A nanobody against a cyanobacterial anti-sigma factor antagonist

The nanobody covers a hydrophobic helix face, its polar rim and a neighbouring loop and helix tip on an anti-sigma factor antagonist from unclassified Acaryochloridaceae.

Target sequence: MSSTVIVLQPQNLLDGATSEILRQEINLALSQGADIILIDCQQLSYMDSSGLGSLVLALKSVREASCRLALCSLCPQVAFLFELTNTDQVFDIYVNRQAFDNHLQAT

Starting nanobody: EVQLVESGGGLVQTGDSLRLSCAASGSISGDSIMAWFRQAPGKQRELVARVTGDGDTKYADFAKVRFTISRDTAKQTVYLQMSSLRPEDTAVYYCAVLSDFDLYWGQGTQVTVSS

Structure prediction before any mutation:
């Protein structure tokens, strides 16, 4: 049986305010029975520390619901933010959507 | 607005040491993170090391033994002490500062290690 994957695509920037919208979308995906939530960051050009902090809290909530959270397509600014804050070791991060899809098919 | 000025790069021989400096102009937060990245020709920019406002450090695997990051909070300056340099360390080294949710970059300083 295949996993239920719900894909969310935040737009433009992720800060304290916009991250609350994303957390609501994540909660909805959990209520819909998602096995995996993929945050496709292709349209996201900026993230600040407040946005990152909110995403870490969301990761905890998703794991408590026995779901997985993955990210893909991080732009350089976002990738360096993760690396500088050492949060790149906490998230499942894929270079792009295809890499995620390939990994999912291999498992 | 934060501006970063790197110095200390140059041409050296395998086994030499070099110390890079980067001074930040403008006010940076006490919880800022100061860092060094490098970019070799044809490669992606990669973290070398970073240090938090509390003094916590993180190093890339290639740097952990040979390089030391430090900062002087009063001067708003970050240093990278590089020892036992190898030709593969040849790159442009960039200073970076994460302060008040913004990531600032220096212009870079060239380090070239001849065999």

All structures and binding changes here are computed, not measured. Numbering is sequential along each chain and follows no antibody scheme. Each mutant is built on the reference, the best design so far.

Initially, nanobody Ile33, Leu98 and Leu103, with framework residues Phe37, Arg45, Leu47 and Trp105, cover the target helix from Phe80 to Thr85. In CDR2, Arg50 and Lys58 hydrogen-bond to that helix's backbone, while Phe101 and Asp102 in CDR3 reach target Tyr46.

In the I33P/R50M/L98D mutant, predicted recognition of the target is far poorer than in the reference, and no reliable pose emerges. Ile33 in CDR1 normally touches target Leu84 and Thr85. Methionine cannot replace Arg50's hydrogen bond to the target Leu84 backbone, and aspartate puts a charge where Leu98 meets target Leu81. Any of these changes could be responsible.

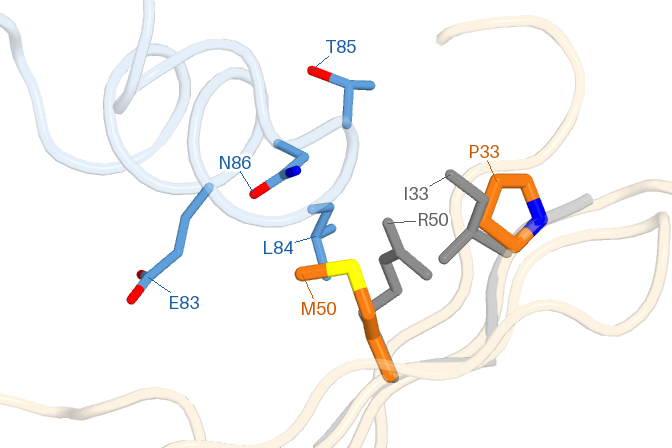
R50M and I33P overlaid on the reference pose near target Leu84 and Thr85, with old side chains gray, new ones orange and target residues blue. Only one of the repeated predictions is pictured each time, with dashes for its possible hydrogen bonds; the text follows the consensus of the predictions, so the two can differ.

Judged against the reference, the R50Q/F101A/L103G mutant's modelled hold is far looser, and its placement is uncertain. The edits shorten Arg50 and Leu103, both on target Leu84, and remove the ring lying against target Asp48 and Ser49. Lost packing is a plausible cause.

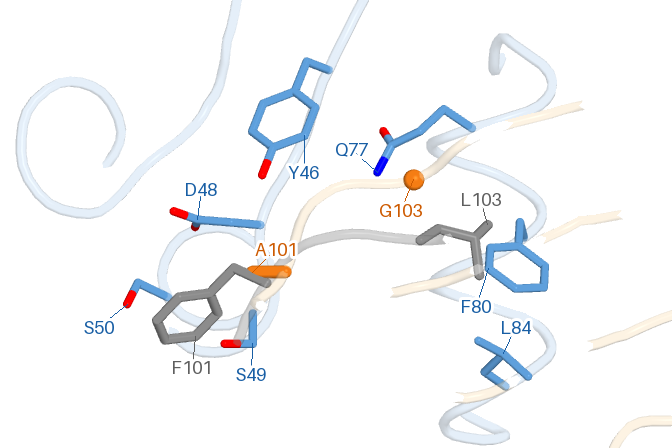
F101A and L103G with target Tyr46, Asp48, Ser49 and Leu84.

Given I33E/L98R/D102S, the mutant is expected to fall far short of the reference in binding. It has no dependable pose, but charges replacing the hydrophobic contacts with target Leu81, Leu84 and Thr85 would probably be costly to bury. Asp102's hydrogen bond to target Tyr46 is also at risk.

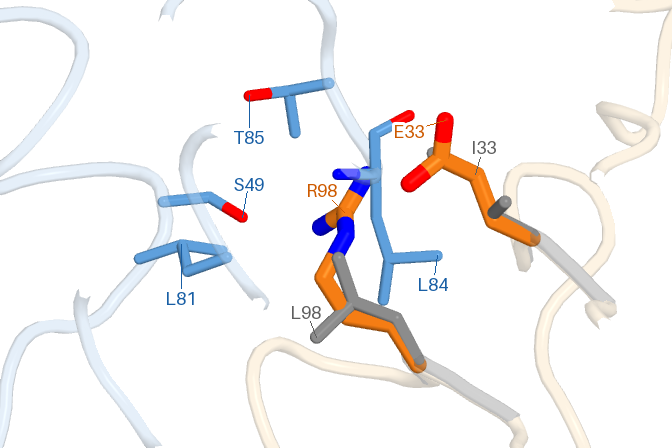
L98R and I33E on the reference pose near target Leu81, Leu84 and Thr85.

In the K58W/F101S mutant, computed recognition is much poorer, with no settled binding mode. Lys58 hydrogen-bonds to the target's Glu83 backbone and Asn86 and forms a salt bridge with its Asp88. Tryptophan lacks that charge, while serine offers little of Phe101's packing surface.

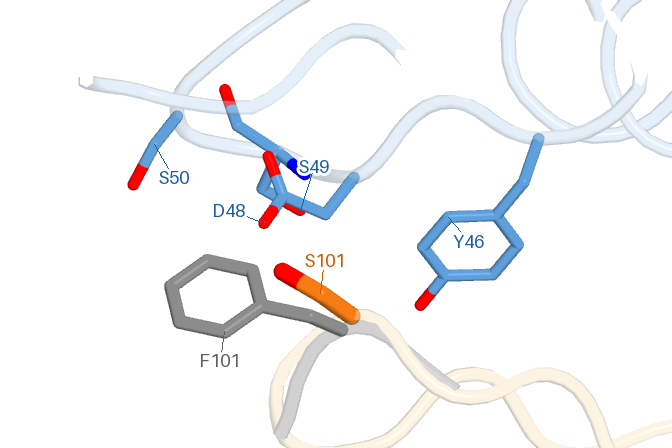
F101S on the reference pose near target Tyr46, Asp48 and Ser49.

Beside the reference, the I33T/K58N mutant has a far looser predicted hold, and its contacts cannot be assigned. Threonine offers target Leu84 less hydrophobic surface, and short, neutral asparagine cannot form the salt bridge to target Asp88. Either may contribute.

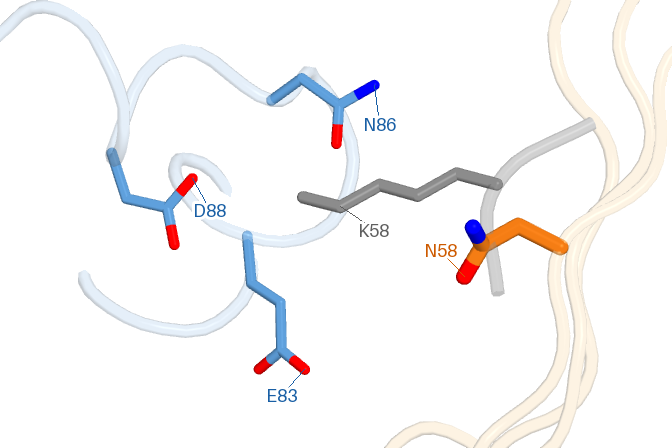
K58N with target Glu83, Asn86 and Asp88.

With K58R/L103I, the mutant is expected to surpass the reference in binding. Arg58 keeps lysine's hydrogen bonds and salt bridge, though it does not pack against target Asn86. Where Leu103 touches only target Leu84, the differently branched Ile103 also reaches target Phe80 and Leu81. Fuller coverage of the helix may explain the gain, although neither edit is tested alone. Both are carried forward.

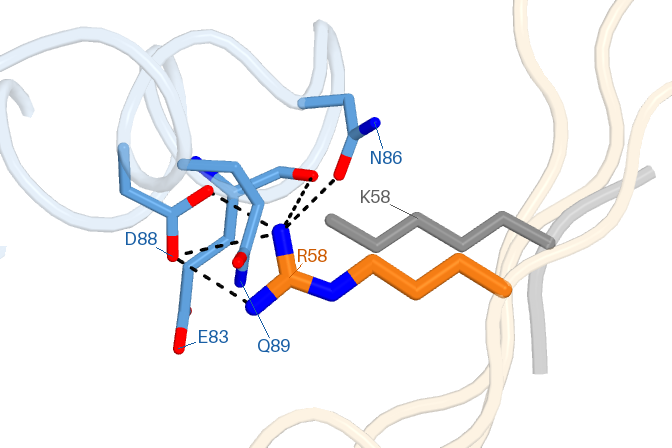
K58R with target Glu83, Asn86, Asp88 and Gln89.

In the I33E/I103L mutant, predicted recognition is far poorer than in the new reference, and the pose is unresolved. Leucine at 103 may give up the wider helix contact, but the starting design docks with it. That casts more suspicion on glutamate beside target Leu84 and Thr85.

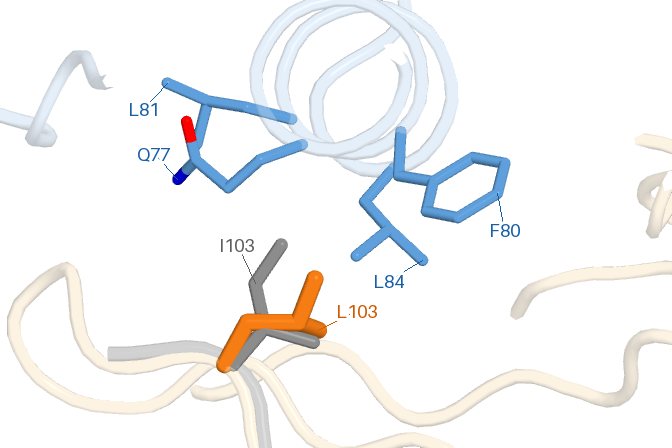
I103L on the reference pose near target Phe80, Leu81 and Leu84.

Compared with the reference, the R58H/F101L/I103L mutant's computed hold is much looser, with no trustworthy placement. Histidine is shorter than arginine and mostly neutral, so it probably pairs poorly with target Asp88. The other edits reshape the packing against the target's Asp48 to Ser50 stretch and its hydrophobic helix.

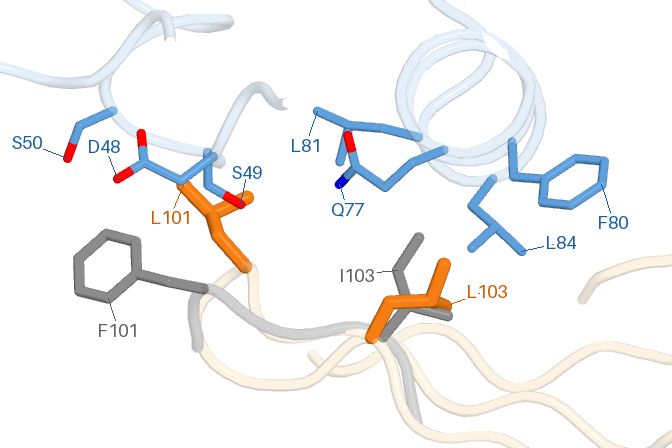
F101L and I103L on the reference pose near target Asp48, Ser49, Phe80 and Leu84.

Given F101M/I103V, binding is expected to fall far below that of the reference. Both side chains stay hydrophobic, yet no convincing complex forms. Valine may be too short to span target Phe80, Leu81 and Leu84, and flexible methionine may fit less well than the ring it replaces.

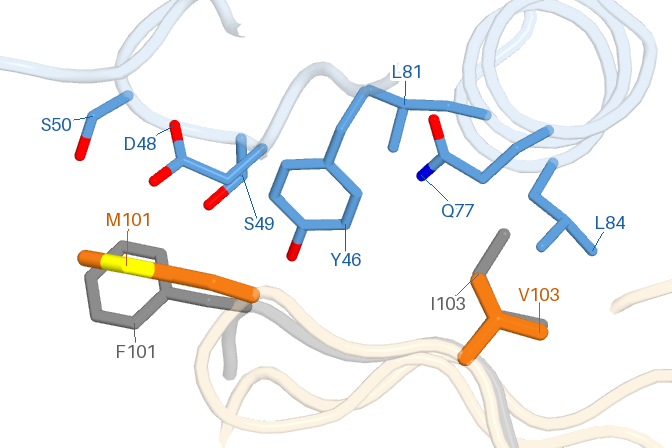
F101M and I103V with target Asp48, Ser49, Leu81 and Leu84.

In the R58S/D100S mutant, modelled recognition is poorer than in the reference. Ser58 still hydrogen-bonds to target Asn86 but loses the bond to the target's Glu83 backbone and the salt bridge to its Asp88. CDR3 position 100 has no lasting contact before or after, so arginine's lost reach and charge are the likelier cause.

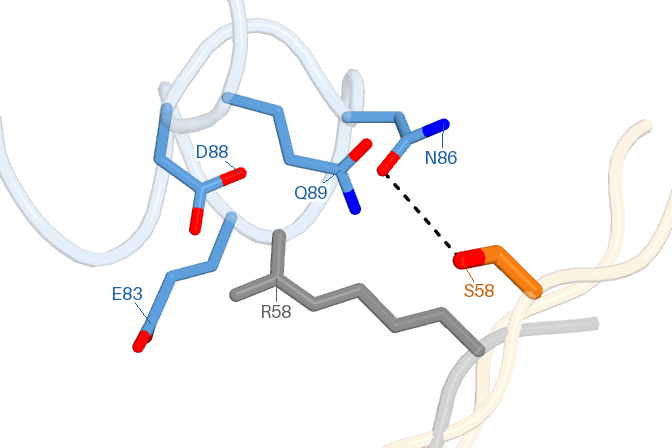
R58S with target Glu83, Asn86 and Asp88.

Judged against the reference, the R50Y/L98F/F101S mutant's predicted hold is far looser, and its orientation is unclear. Rigid rings replace Arg50, which bonds to the target Leu84 backbone, and Leu98, which lies against target Leu81 and Leu84. Crowding there could compound the loss of Phe101's packing.

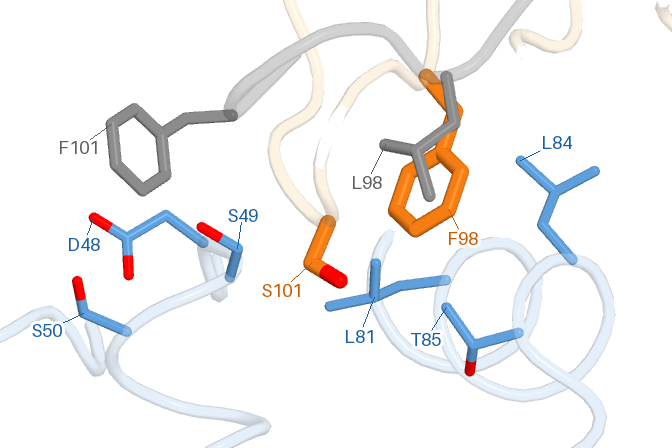
L98F and F101S with target Asp48, Ser49, Leu81 and Leu84.

With R58P/F101L, the mutant is expected to bind far less well than the reference, and no reliable contacts can be read. Proline cannot reproduce arginine's bonds to target Glu83, Asn86 and Asp88, and may distort the nanobody strand. Leucine also alters the surface facing target Ser49.

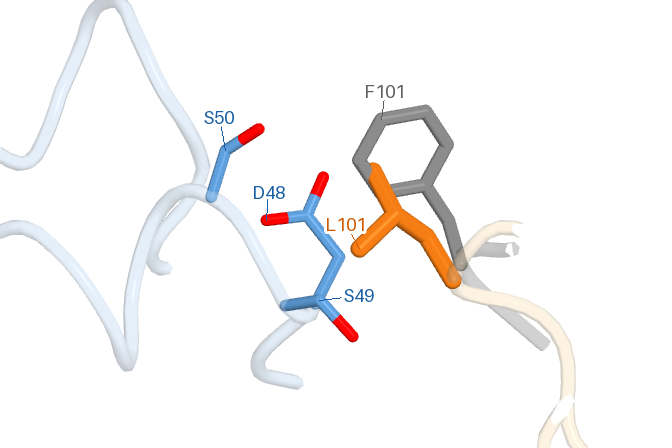
F101L on the reference pose near target Asp48, Ser49 and Ser50.

In the R50V/I103L mutant, computed recognition is far poorer, without a well-defined pose. Valine's side chain cannot hydrogen-bond to the target Leu84 backbone. Since the starting design accommodates Leu103, losing Arg50 is the stronger suspect, though reduced helix coverage could add to it.

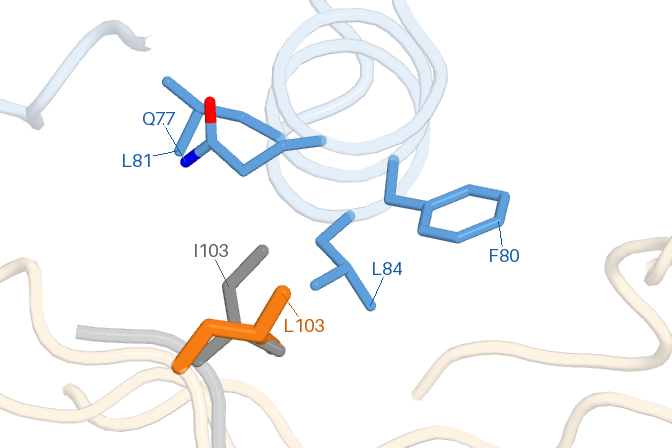
I103L on the reference pose near target Gln77, Phe80, Leu81 and Leu84.

Set against the reference, the R50L/F101Y mutant's modelled hold is much looser, and its docking is uncertain. Tyrosine adds only a hydroxyl near target Asp48 and Ser49, whereas leucine removes Arg50's hydrogen-bonding group. This suggests, without isolating the edit, that hydrophobic bulk is not enough at nanobody position 50.

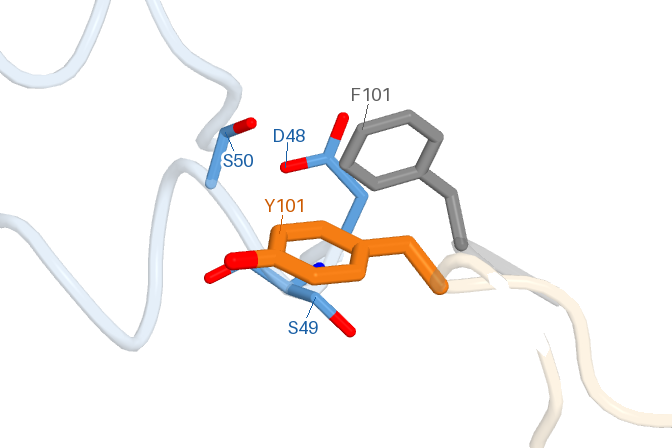
F101Y on the reference pose near target Asp48, Ser49 and Ser50.

Given L98F/F101D, the mutant is expected to fall short of the reference in binding. Phe98 keeps target Leu81 but trades target Leu84 for Ser49 and Thr85. Asp101 retains the backbone hydrogen bond to target Tyr46 and bonds to target Ser49, but loses the ring's packing. That loss, or a negative charge near target Asp48, may outweigh the new contacts.

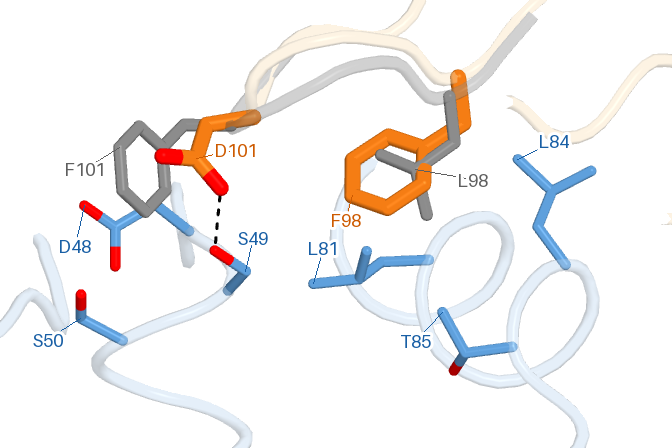
F101D and L98F with target Asp48, Ser49, Leu81 and Thr85.

In the S32A/D54E/D100P mutant, predicted recognition improves over the reference. Positions 32 in CDR1 and 54 in CDR2 make no persistent target contact in either form. Neither does Asp100, but the Pro100 backbone hydrogen-bonds to target Ser49. Phe101 exchanges its backbone bond to target Tyr46 for one with the target Ser49 backbone, and Leu98 leaves target Leu84. Proline may favor a better CDR3 shape, though the credit cannot be divided. All three edits are kept.

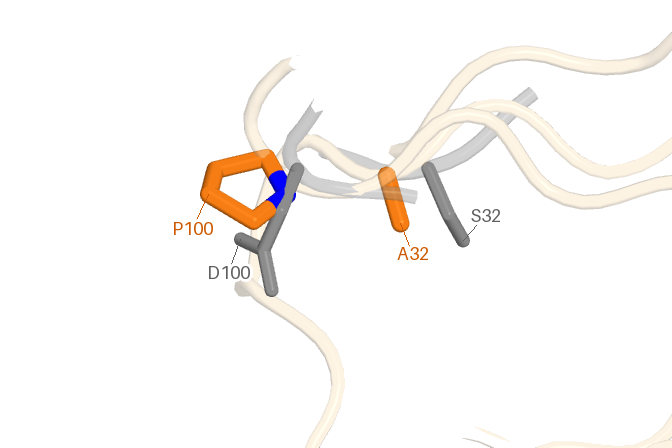
D100P and S32A, with no target residue close enough to be drawn.

Judged against this new reference, the R58K/L98Y/P100I mutant's computed hold is far looser, with no credible pose. Lysine makes the same polar contacts as arginine in the starting design. Likelier causes are a bulky, more polar tyrosine against target Leu81 and the loss of proline's restraint beside target Ser49.

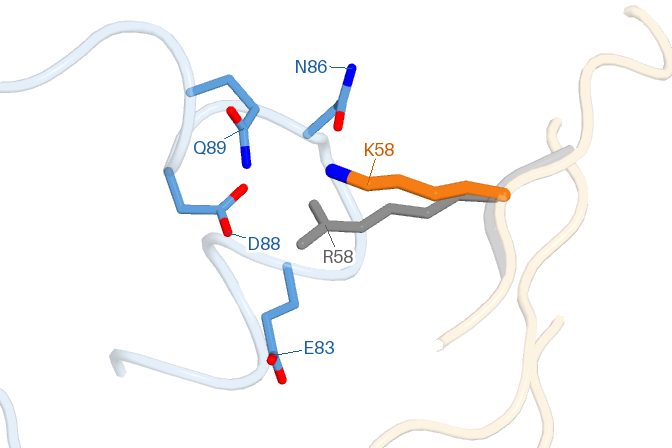
R58K on the reference pose near target Glu83, Asn86 and Asp88.

With S99N/F101P, the mutant is expected to surpass the reference in binding. CDR3 position 99 makes no stable target contact as either residue. Pro101 keeps the packing against target Asp48 and the main-chain pairing with target Ser49, while losing a further bond to that serine and the contact with target Ser50. The contacts do not explain the gain, though a stiffer loop might. Both edits are kept.

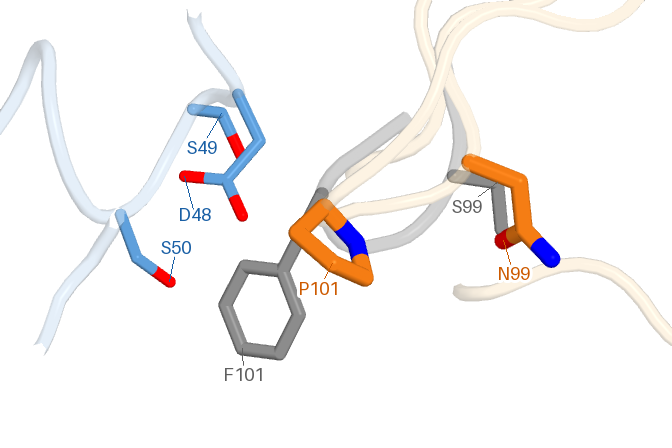
F101P and S99N with target Asp48, Ser49 and Ser50.

The best design overall is S32A/D54E/K58R/S99N/D100P/F101P/L103I. It is predicted to bind far better than the start, with a confidently modelled interface.

Final nanobody: EVQLVESGGGLVQTGDSLRLSCAASGSISGDAIMAWFRQAPGKQRELVARVTGEGDTRYADFAKVRFTISRDTAKQTVYLQMSSLRPEDTAVYYCAVLNPPDIYWGQGTQVTVSS

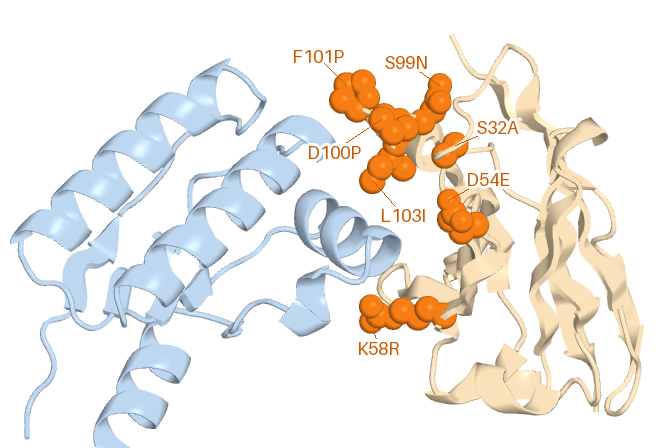
The final complex, with the target pale blue, the nanobody pale orange and side chains that differ from the start as orange spheres.

The predictions favor hydrophobic cover for target Phe80, Leu81 and Leu84, supplied by the nanobody's aliphatic Ile33, Leu98 and Ile103 and aromatic Phe37 and Trp105. At the helix end they favor long, positive hydrogen-bond donors: Arg50 for the target Leu84 backbone, and Arg58 for the target's Glu83 backbone, Asn86 and Asp88. In CDR3 they favor prolines at 100 and 101, with the main chain meeting target Ser49 and Asp102 bonding to target Tyr46, despite lying near the like-charged target Asp48. In that setting, position 101 needs no aromatic ring.

Because every mutant combines edits, the warnings are inferences. The predictions disfavor charged or polar residues at nanobody position 33, charges or rings at 98, neutral replacements at 50 and 58, and smaller side chains at 103.